# Editing a minibinder against a BLUF domain-containing protein

The binder covers a mostly helical surface near the C-terminal end of its target, a BLUF domain-containing protein from Flavobacteriaceae. Hydrophobic side chains lie there among polar and charged ones, and the 63-residue binder meets them with two helices.

Target sequence: MKCVLYISKALKSFRTDDLKHLSTTSTINNQKKGISGYLYFENNCFLQYMEGEANIIDEMVDKISHDERHELLALIEKKDLTKRRFPDWGMKNIAELMFNNSTIETTIIQTMSIFGENHLNISKNTQDELFKLMDDLAKVSQKA

Starting binder: HPMTKKERREVLTPKFKNLFGLHVAVADAARRQPPENGRLKRKLEGLADRHFESAAAVKARIN

Folding the sequences together gives this model.
């Protein structure tokens, strides 16, 4: 399996109802393709993590790169994923959840945005540290 | 339901380590910037400082 983590800026405003619809639609479509992951939205920025079969993830990365509804800021990938982090699909984009446990997501967004906006390559060591933060996020999500 | 002391340590210790690891990685990126990239170097240093502050806040909750 393979995983991908990316940060993008939305080109239009999203309301709570829009986010619920997006989450429901993405869950249905991703389940059909054997994709699991995590979606987070704050201040017009998406954080999305996807995991699944390598060729399917590669197809999704290509679609994300050409999606005009957002501006892709940064994207990192990791091959040879042996275990899913979010087997039951995680979601933390409802306004009521933004008051608690957002430190990990905000840290990832801030880091990847600075690197992406300044056209810096994200080193393998920095990518590995970012994916370790996804491990921490999965542990918190599983307790909920 | 509040976490026990043991549960808090088990959840927060990896979080602290991972935030501190990110701090180190970003601080290294700042140090690697050539002298002409001073503005970018300062942005990366500020980011590494924020990661350090986040790691310290998590560490304070472990004990």
């Amino acid at each position: 399996m393979k995983c991908v983590l990316y940060i993008s800026k939305a080109l239009k405003s999203f309301r709570t109802d829009d986010l619920k619809h997006l989450s429901t639609t993405s869950t249905i479509n991703n389940q059909k393709k054997g994709i699991s992951g995590y979606l987070y939205f704050e201040n017009n920025c998406f954080l999305q993590y996807m995991e699944g079969e390598a060729n399917i993830i590669d197809e999704m990365v290509d679609k994300i790169s050409h999606d005009e509804r957002h501006e892709l800021l940064a994207l990192i990938e990791k091959k040879d994923l042996t275990k899913r982090r979010f087997p039951d699909w995680g979601m933390k984009n409802i306004a009521e959840l933004m008051f608690n446990n957002s430190t990990i997501e905000t840290t990832i967004i801030q880091t990847m945005s600075i690197f992406g906006e300044n056209h810096l390559n994200i080193s393998k060591n920095t990518q590995d540290e970012l994916f370790k933060l996804m491990d921490d996020l999965a542990k918190v999500s599983q307790k909920a | 339901h509040p976490m026990t002391k043991k549960e808090r340590r088990e959840v927060l210790t990896p979080k602290f380590k991972n935030l501190f690891g990110l701090h180190v990685a970003v601080a290294d990126a700042a140090r690697r910037q050539p002298p002409e990239n001073g503005r970018l170097k300062r942005k990366l240093e500020g980011l590494a400082d924020r990661h350090f502050e986040s790691a310290a806040a998590v560490k304070a909750r472990i004990n």

All structures and binding outcomes here are predictions from computer-built interfaces, not measurements. Each design is compared with the parent sequence, the best one so far. Edits are always in the binder, and residues numbered above 100 belong to the target.

## Design 1: A29->L

What does A29->L, in the binder's first helix, do?

Prediction: Binding is much weaker. A29 rests against target F115, whereas the leucine variant finds no reliable binding arrangement. The larger side chain may not fit here in this parent sequence.

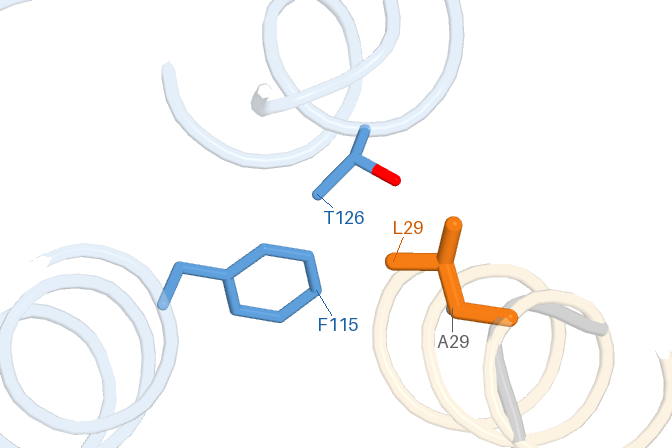
A29->L overlaid on the parent pose near F115 and T126, with the old side chain gray, the new one orange and target residues blue. Throughout, dashed lines are the polar contacts of just the one model drawn; the text goes by what most predictions agree on, which may be fewer bonds.

## Design 2: L40->M

How does L40->M, in the second helix, affect binding?

Prediction: It becomes much weaker. L40 nestles against target N118 and L120, but with methionine the binder's placement is uncertain. Methionine is also hydrophobic, so leucine's branched shape probably matters.

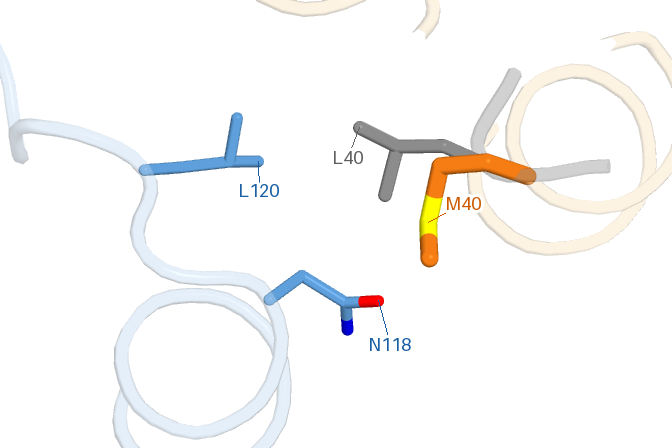
L40->M overlaid on the parent pose, beside N118 and L120.

## Design 3: L40->A

What happens with L40->A at the same position?

Prediction: Much weaker binding follows, with no dependable model of the complex. Alanine's single methyl group is probably too short to replace leucine against N118 and L120.

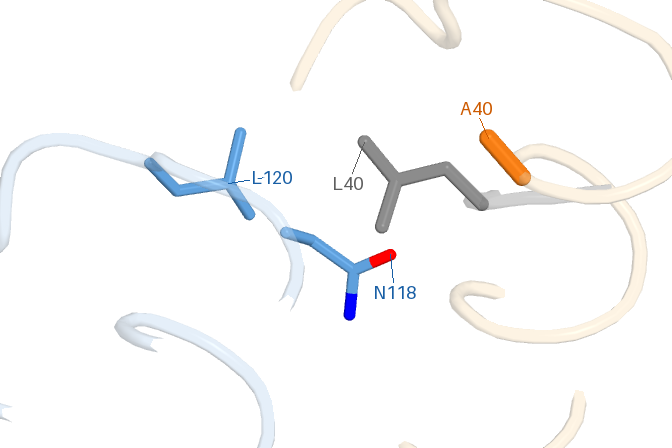
L40->A near N118 and L120, superimposed on the parent pose.

## Design 4: L40->K

How does L40->K compare with the parent sequence?

Prediction: Binding is far weaker, and the docking is unresolved. Lysine would bring a charge near hydrophobic L120 and, like methionine and alanine, lacks the branched shape this spot seems to favor.

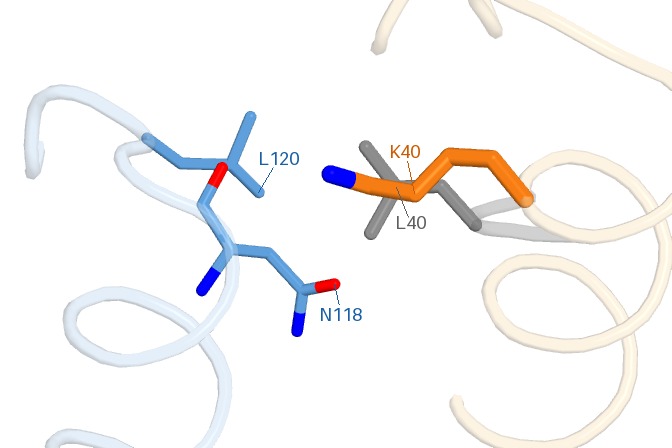
L40->K laid onto the parent pose, with N118 and L120.

## Design 5: L44->F

What follows from L44->F, one turn along the second helix?

Prediction: Binding is weaker. L44 fits against target F115 and L120, while the phenylalanine variant has no trustworthy placement. A rigid ring may be too bulky for that space.

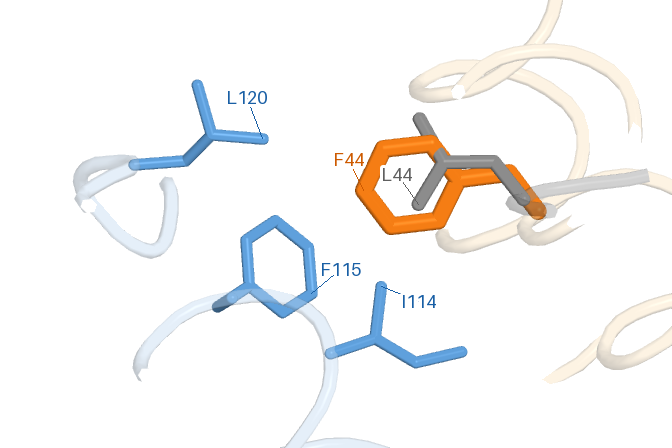
L44->F with target I114, F115 and L120.

## Design 6: H51->Q

What is the effect of H51->Q, farther along that helix?

Prediction: Binding is much stronger, and this becomes the parent sequence. H51 both presses against target T111 and hydrogen-bonds to it. Q51 keeps only the hydrogen bond, and A29 loses its packing with F115. These contacts alone do not explain the gain, though a flexible amide may meet the threonine hydroxyl more comfortably than a ring does.

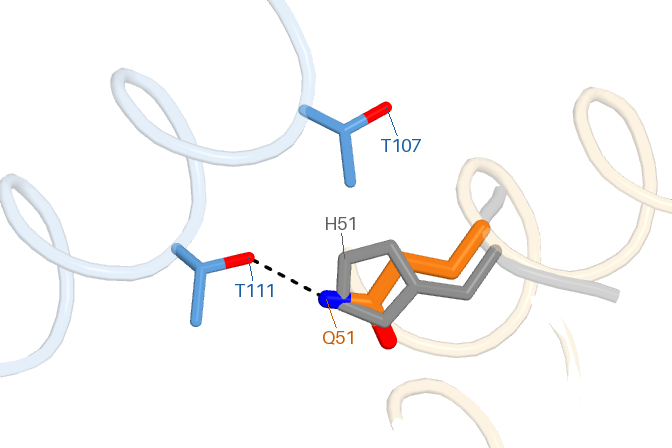
H51->Q beside target T107 and T111.

## Design 7: N18->Q

With Q51 in place, what does N18->Q do in the first helix?

Prediction: It makes binding much weaker. N18 lies against target K132 and hydrogen-bonds to its backbone and to D136. The glutamine variant cannot be placed with confidence, perhaps because the extra methylene moves the amide out of register with those partners.

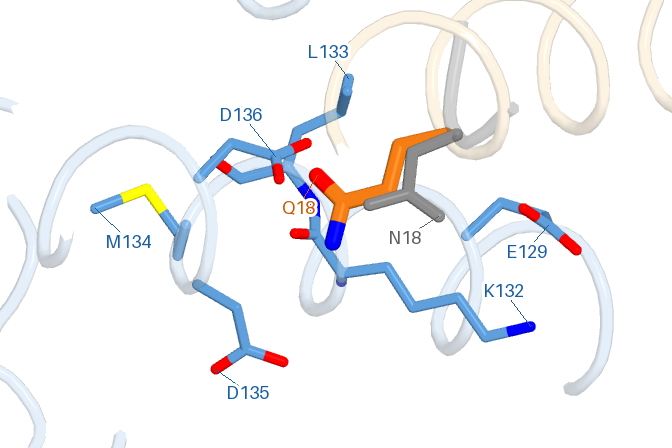
N18->Q overlaid on the parent pose near K132, L133 and D136.

## Design 8: N18->P

How does the binder respond to N18->P?

Prediction: Binding is far weaker. P18 touches target L133 but loses asparagine's contacts with K132 and D136. Proline cannot donate hydrogen bonds and may also distort the helix. Both edits here suggest a need for a precisely placed amide.

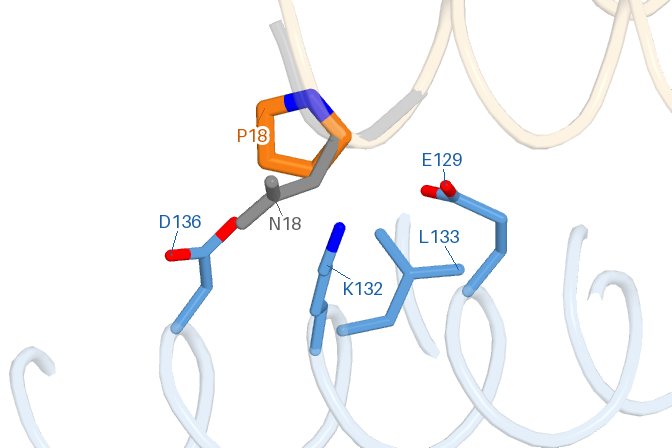
N18->P among target E129, K132, L133 and D136.

## Design 9: A25->L

What does A25->L, in the first helix, change?

Prediction: Binding is stronger, so L25 joins Q51 in the parent sequence. Alanine reaches only target T126, while leucine spans N125, T126 and E129, and N18 gains contact with L133. Even polar residues have carbon atoms to pack against, and leucine probably covers surface that alanine leaves open.

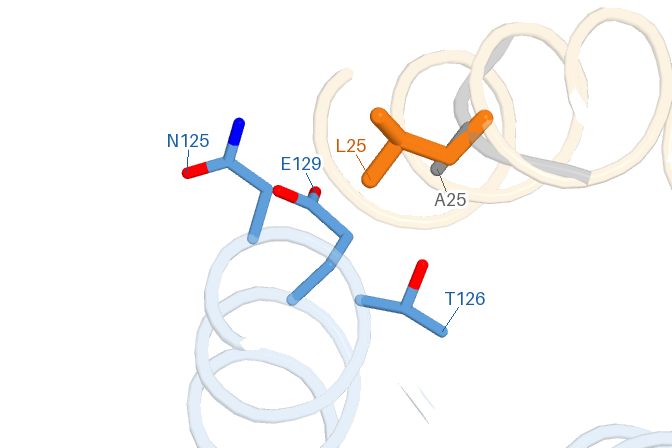
A25->L with target N125, T126 and E129.

## Design 10: A29->L

How does A29->L fare in a parent sequence carrying L25 and Q51?

Prediction: Binding is about the same, and the edit is not kept. A29 now only grazes target F115. L29 makes fuller contact and binder K43 gains a hydrogen bond to N118, but L22 loses L130 and L44 loses F115. These changes may cancel out. The contrast with design 1 suggests that room at this position depends on the rest of the binder.

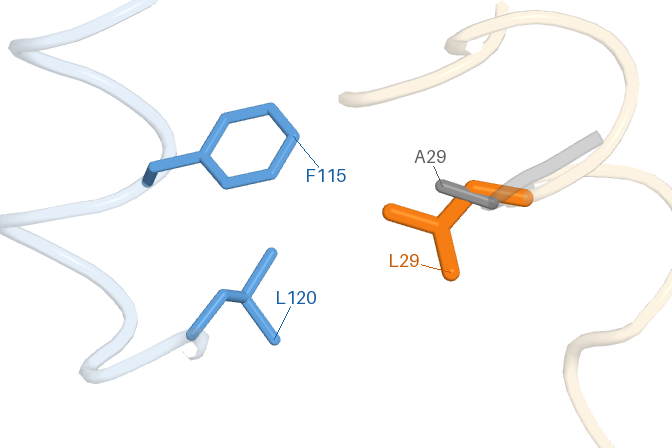
A29->L beside target F115 and L120.

## Design 11: L22->F

What comes of L22->F, in the first helix?

Prediction: The result is much weaker binding. L22 sits among target T111, E129 and L130, but phenylalanine leaves the complex poorly defined. A site bordered by both target helices may have little room for a ring.

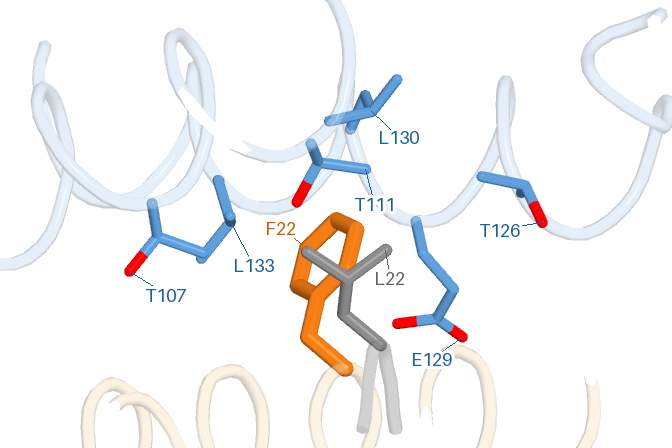
L22->F with surrounding target residues, including T111, E129 and L130.

## Design 12: L47->Q

How does L47->Q, in the second helix, affect binding?

Prediction: There is little change, and the parent sequence stays. L47 lies across target Q110, T111 and I114. Glutamine preserves the packing with Q110 and I114 and hydrogen-bonds to T111. Elsewhere, L44 gains I114, while L22 loses T111 and V26 loses F115. This partly polar patch seems to accept either chemistry, given enough reach.

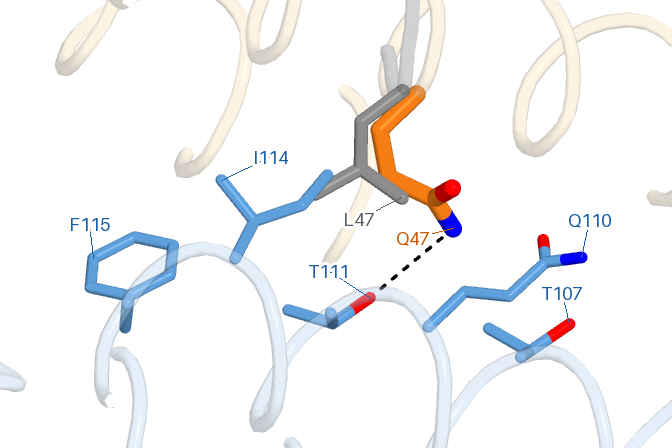
L47->Q near target Q110, T111 and I114.

## Design 13: P14->W

What happens with P14->W, in the first helix?

Prediction: Binding is much weaker. P14 only brushes target D136 and K139, yet tryptophan leaves no convincing bound arrangement. Such light contacts explain little; the large ring may crowd this edge, or proline may help shape the helix.

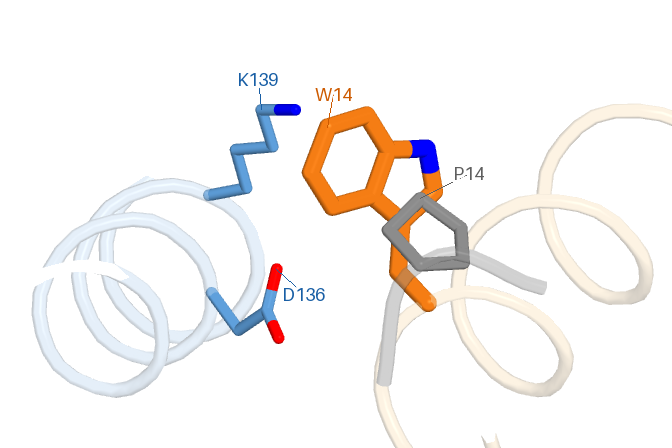
P14->W beside target D136 and K139.

## Design 14: Q33->V

What does Q33->V do in the loop between the binder's helices?

Prediction: Binding is essentially unchanged, so Q33 remains. Glutamine skims target L120, and valine makes no consistent contact with the target. The position probably contributes little to the interface.

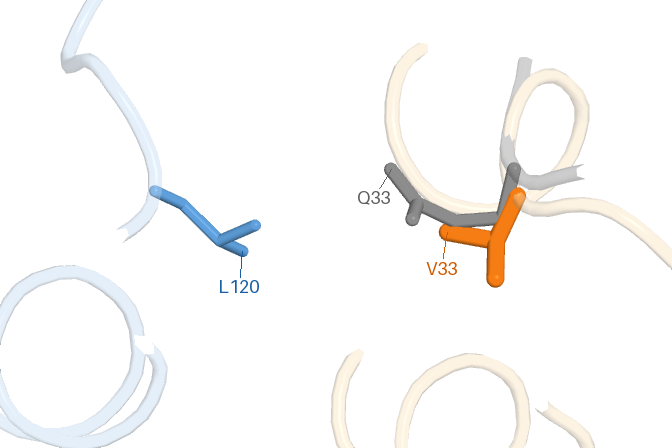
Q33->V near target L120.

## Design 15: Q51->K

How does Q51->K, in the second helix, compare?

Prediction: Far weaker binding results. Q51 hydrogen-bonds to target T111, whereas the lysine variant has no well-supported position on the target. Lysine is longer, charged and unable to accept a hydrogen bond. Alongside the histidine result, this suggests that a neutral, flexible amide suits T111.

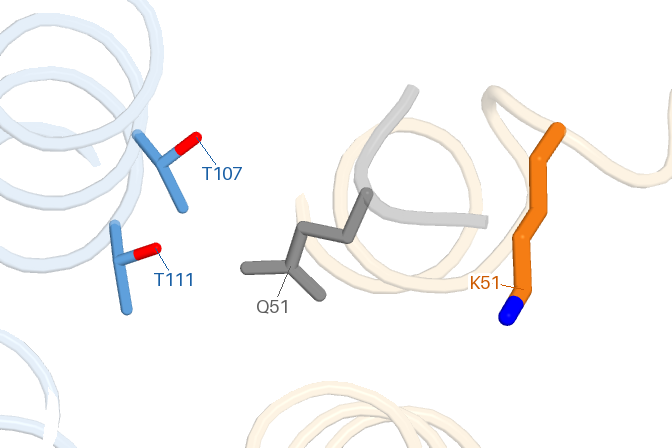
Q51->K superimposed on the parent pose, with T107 and T111.

## Design 16: L19->F

What is the effect of L19->F, in the first helix?

Prediction: Binding is weaker. L19 contacts target T107 and L133, and phenylalanine adds T103 and I104. Binder K15 also gains D136, but L22 loses T111. The ring may nudge the helix away from its preferred seat, so touching more residues need not mean fitting better.

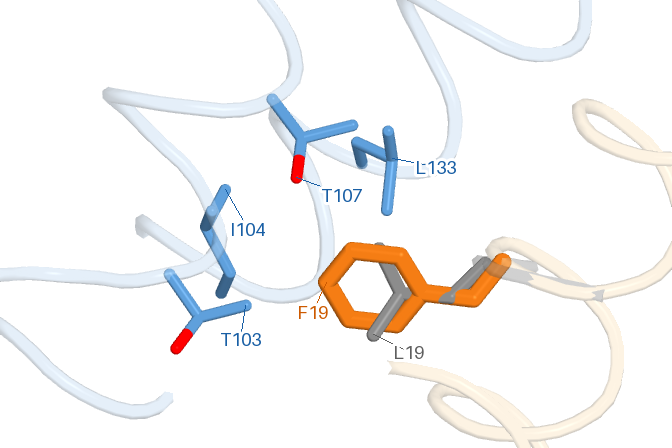
L19->F among target T103, I104, T107 and L133.

## Design 17: R50->A

What follows from R50->A, in the second helix?

Prediction: Binding becomes much weaker, and the binder's orientation is uncertain. R50 hydrogen-bonds to target Q110, which alanine's side chain cannot do. That polar link may help hold the helix in place.

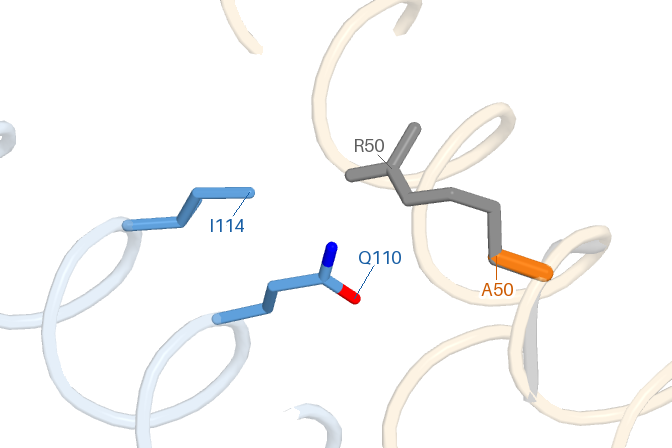
R50->A beside target Q110 and I114.

## Design 18: L19->V

How does L19->V change binding?

Prediction: It is much weaker, with no reliable model of the bound state. Valine may fall short of leucine's partners, T107 and L133, and it favors helices less. Together with the phenylalanine result, this points to a leucine-sized space.

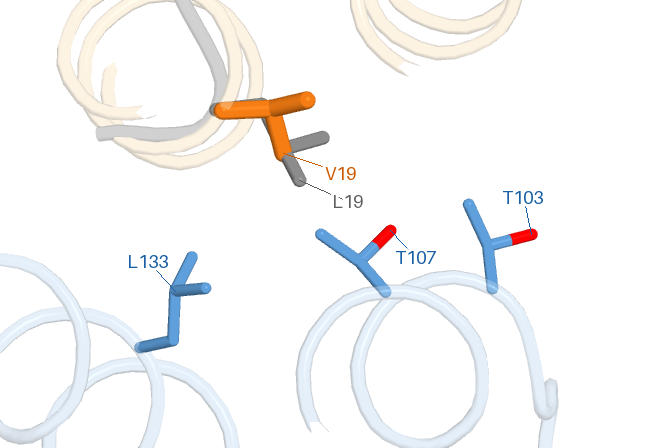
L19->V near target T103, T107 and L133.

## Design 19: L47->A

What does L47->A do?

Prediction: Binding is weaker. Alanine gives up leucine's contacts with target Q110 and T111 and only grazes I114. Binder K43 and L44 pick up I114 and R50 packs against Q110, but L22 loses T111 and V26 loses F115. Glutamine is tolerated here despite those same two losses, so the missing side-chain bulk is the likelier cause.

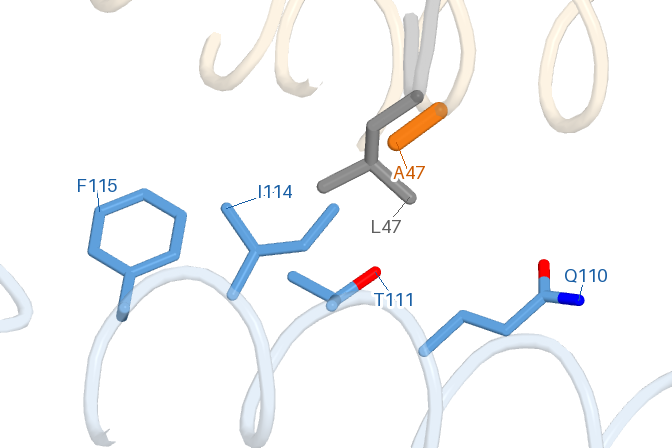
L47->A with target Q110, T111, I114 and F115.

## The resulting binder

The best sequence overall is design 9, carrying A25->L/H51->Q. Its predicted binding is much stronger than the starting binder's, and its interface is modelled with confidence.

Final binder: HPMTKKERREVLTPKFKNLFGLHVLVADAARRQPPENGRLKRKLEGLADRQFESAAAVKARIN

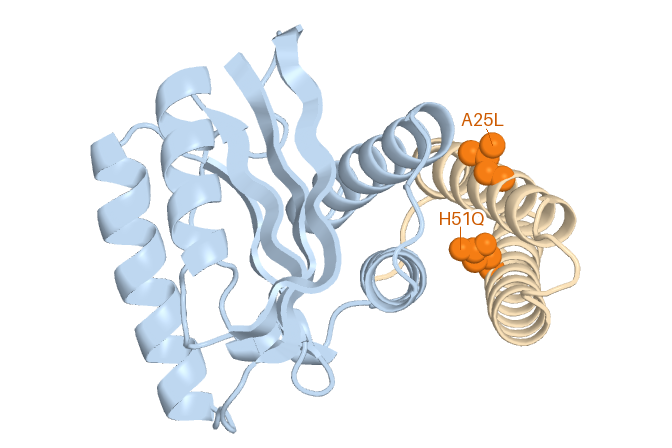
The whole final complex, with the target pale blue, the binder pale orange and the side chains that differ from the start as orange spheres.

## What this target wants from a binder

The predictions favor a closely fitted set of leucines: binder L19 against target T107 and L133, L22 against T111, E129 and L130, L25 across N125, T126 and E129, L40 against N118 and L120, and L44 against F115 and L120. Position 47 needs enough length to cover Q110, T111 and I114, which either leucine or glutamine supplies. Binder K15 and V26 also contact I104 and F115, respectively, but neither is tested by an edit.

Around this packing, the models prefer specific polar partners: asparagine at 18 for target D136, arginine at 50 for Q110, and glutamine at 51 for T111.

The predictions argue against aromatic rings at 14, 19, 22 and 44, shorter side chains at 19, 40, 47 and 50, methionine or lysine at 40, lysine at 51, and glutamine or proline at 18. Leucine at 29 and valine at 33 offer no predicted gain. Added bulk is favored only at 25, where there appears to be open target surface to cover.